Designing a minibinder for tryptophan synthase

The binder covers a surface of tryptophan synthase from Geovibrionaceae where loops and short helices surround a largely hydrophobic patch of strands. It is an 84-residue helical protein, and its fourth helix supplies much of the contact. Every structure here is a computer prediction, and every effect on binding is estimated from those models, not measured.

Target: MKGFYIVGGYPDREKFRECLFAVAENGFEFIEIGIPFSEPVADGPVISEAIHKAVANGVNIAEIMNDVREMKEKYPEIKAIVMTYANIINGYGEKAFSEAFGDILDGVIIPDVPTRMHFWMQERGLIIPIVPFVTPISRPLDIEDLKSVKTPFIYYISIMGVTGSDTKSSGADNGVLAGQLTGNPVITGFGIRTPQDAKNALDSTGGFVIGTEAVKRQGEPAELINYIEQFASL

Starting binder: NAIKELIKLLEKFAKKSLKNGKKEDAAFFNALIALLEDSDISDEAIEKKLKKRFKRLKKFPDDDEDSLEDLQAILIALMILIFH

The predicted pose of the binder on its target:
Amino acid sequence: MKGFYIVGGYPDREKFRECLFAVAENGFEFIEIGIPFSEPVADGPVISEAIHKAVANGVNIAEIMNDVREMKEKYPEIKAIVMTYANIINGYGEKAFSEAFGDILDGVIIPDVPTRMHFWMQERGLIIPIVPFVTPISRPLDIEDLKSVKTPFIYYISIMGVTGSDTKSSGADNGVLAGQLTGNPVITGFGIRTPQDAKNALDSTGGFVIGTEAVKRQGEPAELINYIEQFASL
Amino acid sequence: NAIKELIKLLEKFAKKSLKNGKKEDAAFFNALIALLEDSDISDEAIEKKLKKRFKRLKKFPDDDEDSLEDLQAILIALMILIFH
Repeated sequence: MKGFYIVGGYPDREKFRECLFAVAENGFEFIEIGIPFSEPVADGPVISEAIHKAVANGVNIAEIMNDVREMKEKYPEIKAIVMTYANIINGYGEKAFSEAFGDILDGVIIPDVPTRMHFWMQERGLIIPIVPFVTPISRPLDIEDLKSVKTPFIYYISIMGVTGSDTKSSGADNGVLAGQLTGNPVITGFGIRTPQDAKNALDSTGGFVIGTEAVKRQGEPAELINYIEQFASL
Repeated sequence: NAIKELIKLLEKFAKKSLKNGKKEDAAFFNALIALLEDSDISDEAIEKKLKKRFKRLKKFPDDDEDSLEDLQAILIALMILIFH
């Protein structure tokens, strides 16, 4: 399962749209969209700068979601996932967020909410599937409990599975175990820069996402297009 | 700075994991420490974000297993975002 992360409305709406449609046109299975909002959150320096610039340009979530809707109308097979934080969803209202975007979004990633706390947001009316995390220190029983979770994929956090060496780690076992026990696709997004890094992730858990390297090229959509084409045949 | 405080917190988790016989958990936390030590995180805005999150992390009690699991999950997710 192959996908990319880009920042919504960055560097401007037209270039964001070019990047968005390019990912879909190349037949990738999903796209993650960072919502540029007034409160910067714990993003790396590249993504944080992109979010700051998009906010300064006055981009808004309704425009981003209209662009995503148009992209999905043309490419109905691609999954659209938003990455955001609890306070942004809480501020919108979980029910209101689901009513506004539930027909567009296949999932949300909420990095500052532990998986065991997702039900509290769901009780408040968040019906969009929430992507669970699995880590090398996740307990087998907690992984097994994810079998009942509706999600487009499981996000596996591995710092060792894509180092560019044949070194094995215990973390690879939990990523493989998550796929076997749940039947869900499993992706990893850590340190993937090259087609070989992506191939290693595919051979390990069966999925990847590229964030920072995609966002670096988002300012020049032709550069992003050239970059993502290297991964299309994997 | 906030990176040094994060490393100290990860060292505390690694030591607690070893005390509880969880050698693989300790190895994972030590790998996160090594990643932070090798990174060049100099953006002032990123430093402020980490400092804000660290205040929340310091408020979690470390003698309650559910609170410790929540703290670890948030920390791991925040590190994904730094190196994503």

Each mutant is built on the best design so far, called the template, and compared with it. Substitutions are always in the binder.

1. True or false: Leu68 to Arg with Ile80 to Phe changes binding very little. Both sit in helix 4, where Leu68 has no lasting hold on the target and Ile80 rests against target Phe133, Tyr155 and Ile157. Result: False; predicted binding improves, and this becomes the template. The binder repositions. Phe80 trades target Ile157 for Met83, Pro111 and Phe190, while Arg68 hydrogen-bonds to the backbone of target Ile137, despite lying near the positive Arg139. The ring probably fills the hydrophobic patch better, though either substitution could be responsible.

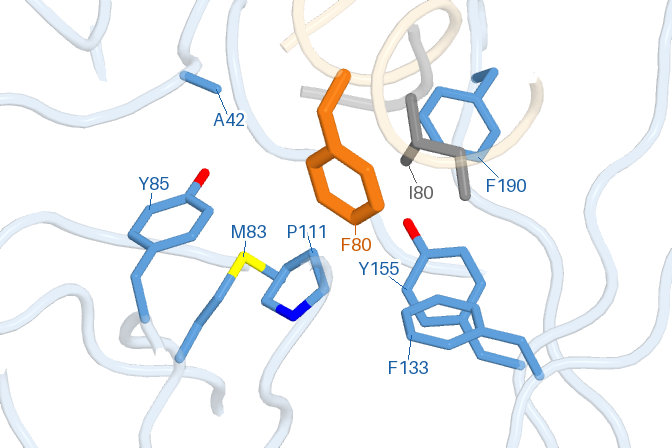
Binder Ile80 to Phe, with the old side chain gray, the new one orange and target residues, including Met83, Pro111, Phe133, Tyr155 and Phe190, blue. These views use one predicted model apiece and draw its polar contacts as dashes; a bond that most other predictions lack is treated as absent in the text.

2. Glu24 to Lys, Phe29 to Tyr and Lys49 to Arg: keep or toss? In helix 2, Glu24 hydrogen-bonds to target Ser169 and Ser170, and Phe29 has no regular partner. Lys49, in helix 3, grazes target Pro40 and Val41. Result: Keep; modelled binding improves, and all three enter the template. Arg49 lies against target Val41 and Ala42 and hydrogen-bonds to the Val41 backbone. Lys24 gives up its hydrogen bonds but touches target Ser170 and Ala172, and Tyr29 brushes Ile137. Arginine's firmer grip is a plausible cause, untested on its own.

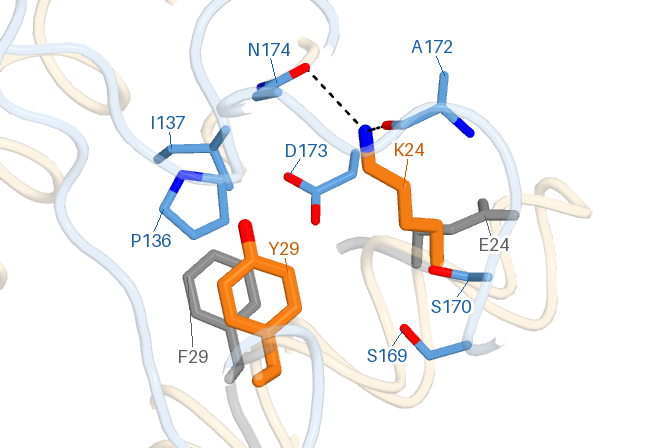
Binder Glu24 to Lys and Phe29 to Tyr, with target Ile137, Ser169, Ser170 and Ala172.

3. Tell me plainly whether Arg53 to Phe with Gln72 to Met helps or harms binding. Arg53, in helix 3, lightly touches target Asp112 and Pro114. Gln72, in helix 4, hydrogen-bonds to target Thr135 and Ser138 and leans on Ile137. Result: It harms predicted binding severely, and the template stands. The model cannot place the binder reliably, so there are no new contacts to interpret. Both substitutions remove polar groups, and methionine is unlikely to replace glutamine's bonds to the two hydroxyl-bearing residues, but the blame cannot be divided.

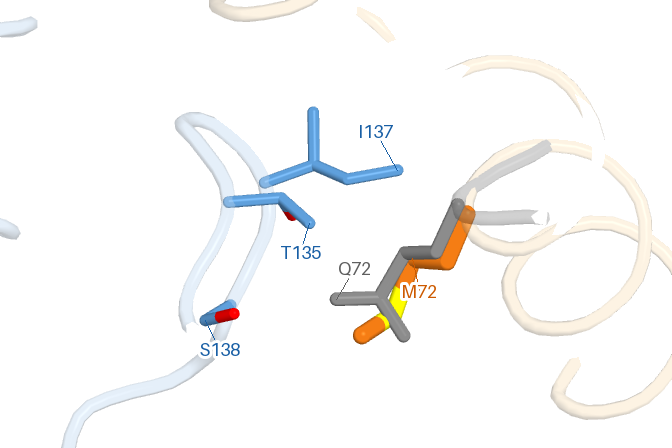
Binder Gln72 to Met, with target Thr135, Ile137 and Ser138.

4. True or false: Phe80 to Leu makes little difference to binding. The ring sits among target Met83, Pro111, Phe133, Tyr155 and Phe190. Result: False; computed binding deteriorates, so Phe80 stays. Leucine keeps most of these neighbors and adds target Ile157 but, like the original isoleucine, misses Met83. Binder His84 also loses its contacts with target Asp43 and Ile47. This lone substitution suggests that the patch prefers a broad aromatic ring to a smaller branched side chain.

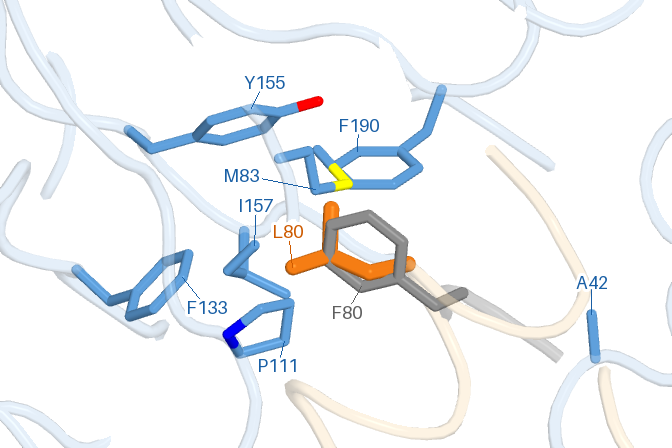
Binder Phe80 to Leu, with target Met83, Pro111, Phe133, Tyr155, Ile157 and Phe190.

5. Arg53 to Ala: keep or toss? The arginine makes only glancing contact with target Asp112 and Pro114. Result: Toss; predicted binding is much worse. Alanine does not engage the target, the binder settles differently, and its Phe28 leaves target Pro136, Ile137 and Ile159. Such light contacts hardly explain so large a loss. A long, positive side chain near the acidic Asp112 may help orient the whole binder.

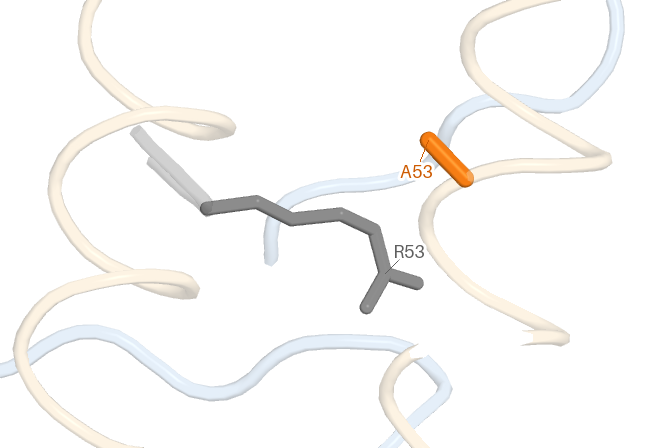
Binder Arg53 to Ala, with the old binder overlaid on the new pose and no target residue near enough to draw.

6. Do Ala27 to Val, Arg68 to Ser and His84 to Asn together help or harm? Ala27, in helix 2, has no target partner. Arg68 lies along target Arg139 and forms a salt bridge with Asp142. The terminal His84 touches target Tyr5, Ile47 and Met83 and hydrogen-bonds to Asp43 and Thr212. Result: They harm modelled binding badly and are dropped. Neither Val27 nor Ser68 engages the target. Asn84 makes backbone hydrogen bonds with target Gly44 and Ile47, but of histidine's partners it keeps only Ile47. Losing both the salt bridge and the terminal contacts could explain the decline.

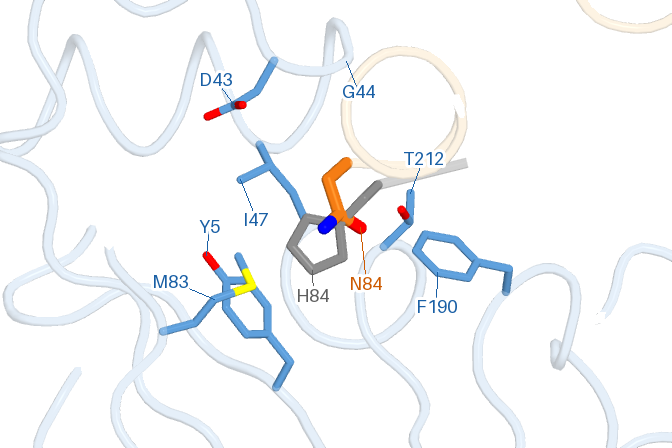
Binder His84 to Asn, with target Tyr5, Asp43, Gly44, Ile47, Met83 and Thr212.

7. True or false: Phe28 to Asp, Gln72 to His and His84 to Arg leave binding much as it is. Phe28, in helix 2, covers target Pro136, Ile137 and Ile159. Gln72 bonds to target Thr135 and Ser138, and His84 to Asp43 and Thr212. Result: False; predicted binding deteriorates sharply, and the template is retained. Arg84 gains a salt bridge with target Glu32, but His72 loses glutamine's hydrogen bonds, and Asp28 puts a charge against target Pro136, Ile159 and Met160. The cost of shielding a carboxylate from water there may outweigh the new bridge, although no substitution is isolated.

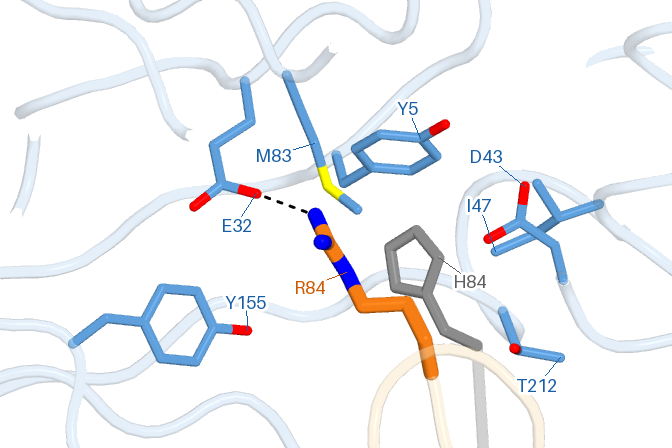
Binder His84 to Arg, with target Tyr5, Glu32, Asp43, Ile47, Met83 and Thr212.

8. Glu65 to Arg: keep or toss? This helix 4 glutamate just brushes target Arg139. Result: Keep; computed binding improves, making this the new template. Arg65 forms salt bridges with target Asp142 and Asp145, and as the binder adjusts its position, its Asp25 pairs with target Arg139. The likely reason is that a positive side chain complements this acidic stretch of target helix, which would repel glutamate.

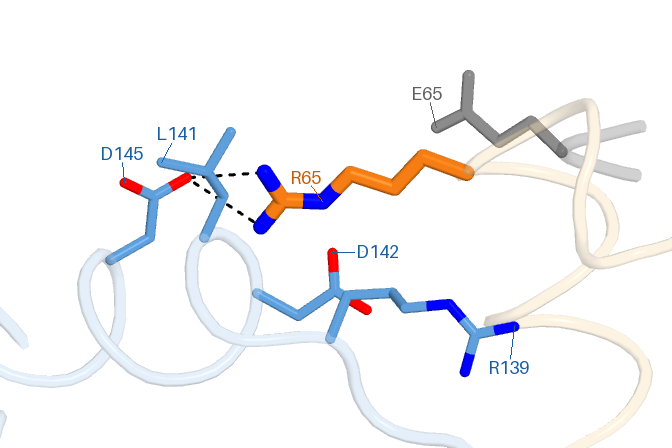
Binder Glu65 to Arg, with target Arg139, Leu141, Asp142 and Asp145.

9. Plainly, do Asn1 to Gly, Lys48 to Arg and Met79 to Leu help or harm? Asn1, at the chain's start, and Lys48, in helix 3, make no persistent target contact. Met79, in helix 4, rests on target Ile157 and Phe190. Result: Neither, really; predicted binding is about the same, and the template is unchanged. Gly1 stays free, Arg48 skims target Pro40, and Leu79 keeps methionine's partners. A hydrophobic side chain of similar size seems to serve equally well at position 79.

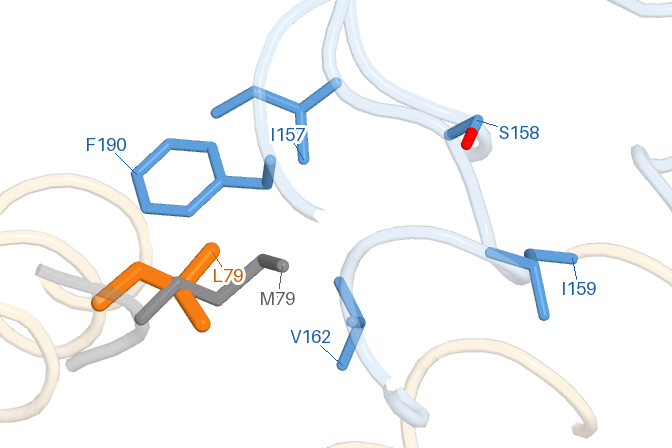
Binder Met79 to Leu, with target Ile157, Ile159 and Phe190.

10. True or false: Ile76 to Arg has little effect on binding. Ile76, in helix 4, nestles among target Pro111, Phe133, Thr135 and Ile157. Result: False; modelled binding deteriorates greatly, so isoleucine stays. Arginine still touches target Phe133 and Ile157 and even hydrogen-bonds to the backbones of Pro111 and Val113. Those bonds probably cannot repay the cost of putting a bulky, charged group in a mostly nonpolar site.

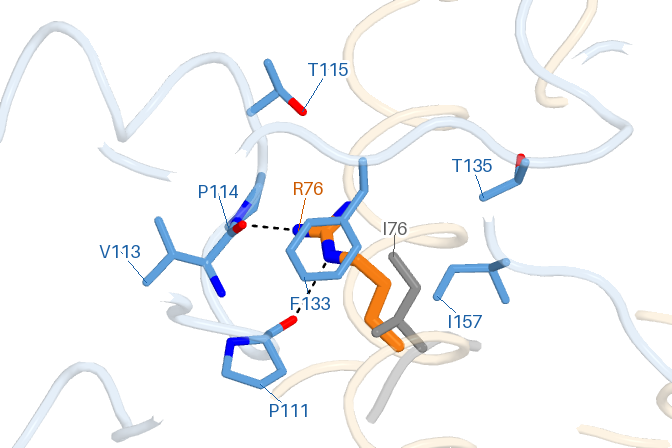
Binder Ile76 to Arg, with target Pro111, Val113, Phe133, Thr135 and Ile157.

11. Glu69 to Gln: keep or toss? Glu69, in helix 4, touches target Thr115 and holds Arg116 through a salt bridge and a hydrogen bond to its backbone. Result: Toss; binding is expected to worsen. Glutamine preserves that hydrogen bond but loses the salt bridge and the contact with target Thr115. Because the two side chains are nearly the same shape, the negative charge appears to be what matters.

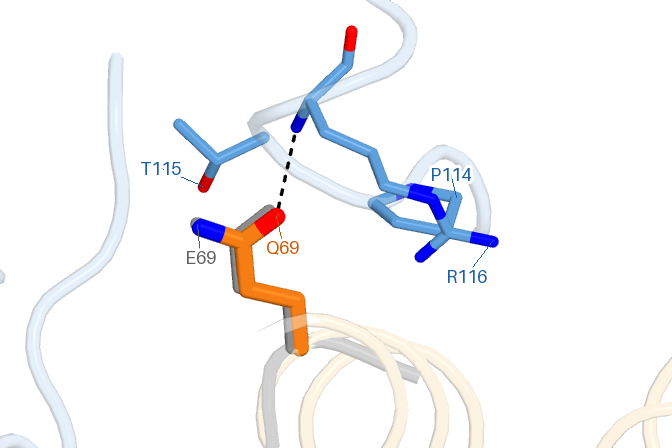
Binder Glu69 to Gln, with target Pro114, Thr115 and Arg116.

12. Tell me whether Leu32 to Ile, Ser67 to Asp and Ala77 to Gly help or harm. Leu32, in helix 2, and Ser67, in helix 4, have no consistent target partners, while Ala77, also in helix 4, sits against target Asp112. Result: They harm predicted binding heavily and are left behind. No dependable arrangement of the complex emerges, so contacts offer no explanation. Glycine may loosen the main binding helix, or the other substitutions may disturb the binder's fold.

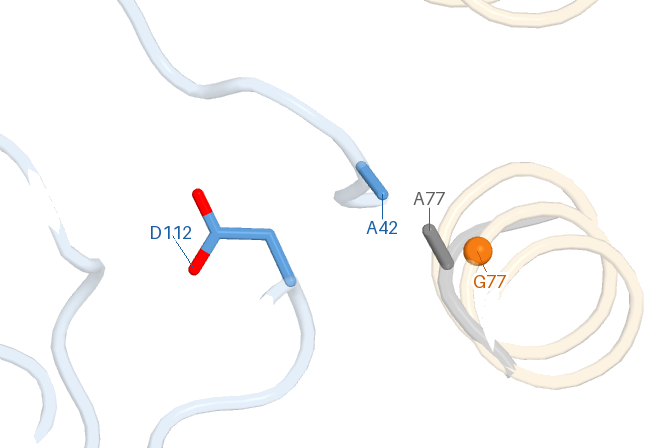
Binder Ala77 to Gly, with target Ala42 and Asp112.

13. True or false: Asp66 to Ile with Arg68 to Lys scarcely alters binding. Asp66, in helix 4, touches target Arg116 and bonds to it through its own backbone. Arg68 lies across target Ile137 and Arg139 and pairs with Asp142. Result: False; computed binding falls steeply, and the template stands. Ile66 loses hold of the target, and Lys68 only grazes target Arg139. Binder Asp62 and Arg65 also lose their salt bridges to target Arg139 and Asp142, respectively. The charged network seems to unravel, with either substitution a possible trigger.

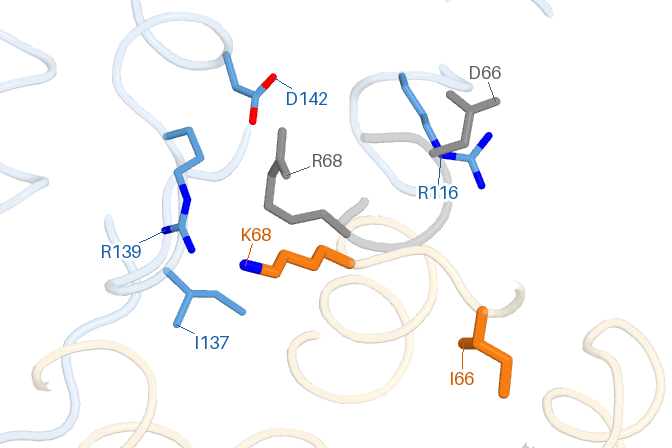
Binder Arg68 to Lys and Asp66 to Ile, with target Arg116, Ile137, Arg139 and Asp142.

14. Arg53 to Lys, Arg68 to Tyr and Leu81 to Phe: keep or toss? In the present template Arg53 forms a salt bridge with target Asp112 and bonds to its backbone. Arg68 pairs with target Asp142, and Leu81, in helix 4, brushes target Asp43 and Gly44. Result: Toss; predicted binding worsens greatly. The binder moves, leaving Lys53 and Phe81 without stable partners. Tyr68 hydrogen-bonds to target Asp142 and the Arg139 backbone but cannot form a salt bridge. As with alanine, replacing Arg53 accompanies a displaced binder, hinting that charge alone is insufficient there, though the other substitutions may contribute.

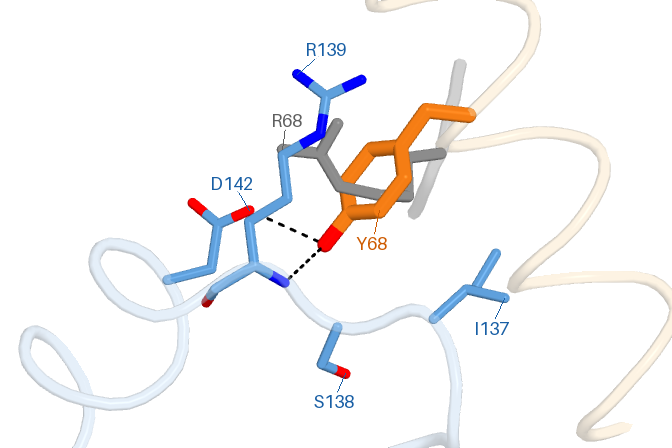
Binder Arg68 to Tyr, with target Ile137, Ser138, Arg139 and Asp142.

15. Does Ala73 to Ile with Phe83 to Met help or harm? In helix 4, Ala73 fits against target Asp112, Val113 and Pro114, while binder Phe83 rests on target Phe190 and bonds through its backbone to Thr212. Result: It harms modelled binding severely and is not kept. The binder sits differently, with Ile73 touching only target Pro114, and binder Met83 keeping target Phe190 but losing Thr212. Isoleucine may be too bulky for the space alanine occupies, though the lost aromatic ring could also matter.

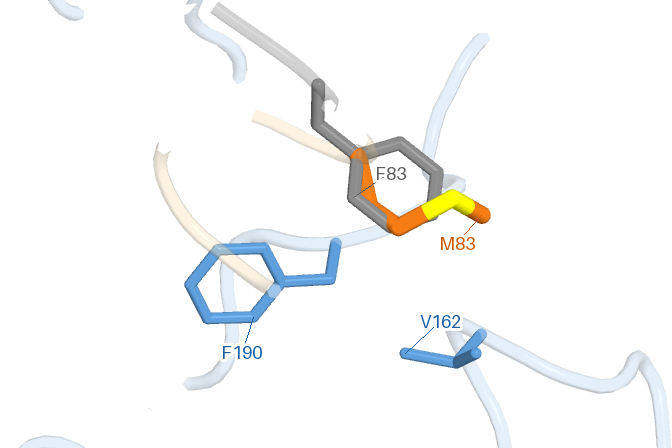
Binder Phe83 to Met, with target Val162 and Phe190.

The best design is mutant 8, which carries Glu24 to Lys, Phe29 to Tyr, Lys49 to Arg, Glu65 to Arg, Leu68 to Arg and Ile80 to Phe. Its interface is modelled with confidence, and its predicted binding is far better than the starting binder's.

Final binder: NAIKELIKLLEKFAKKSLKNGKKKDAAFYNALIALLEDSDISDEAIEKRLKKRFKRLKKFPDDDRDSREDLQAILIALMFLIFH

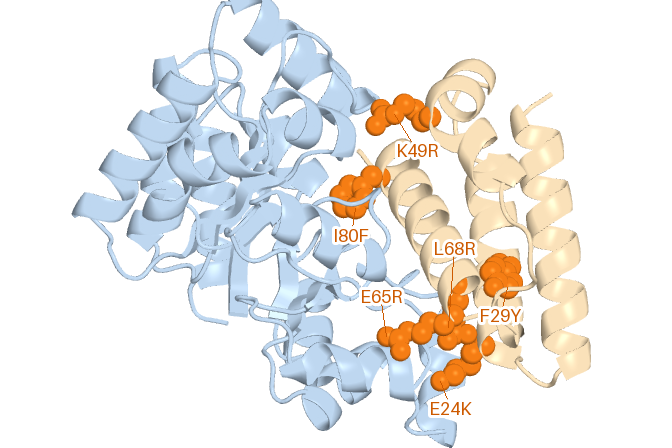
The whole final complex, with the target pale blue, the binder pale orange and side chains that differ from the start as orange spheres.

For this target, the predictions favor a helix that combines hydrophobic contact with well-matched charges. Single substitutions give the clearest guidance: an aromatic ring at binder position 80 to reach target Met83 and Phe190, a nonpolar residue at 76 beside target Phe133 and Ile157, arginine at 53 near target Asp112, glutamate at 69 for target Arg116, and arginine at 65 for target Asp142 and Asp145.

Less certainly, since these positions change only in combination, the models favor keeping binder Phe28 over target Ile137 and Ile159, Gln72 for its hydrogen bonds, Arg68 and Asp66 in the charged network, small alanines at 73 and 77, and Phe83 and His84 at the tip. Position 79 appears to accept methionine or leucine. The predictions argue against putting charge into the hydrophobic patch, shrinking the ring at 80 or removing established salt bridges, and they give no reason to assume that lysine can stand in for arginine.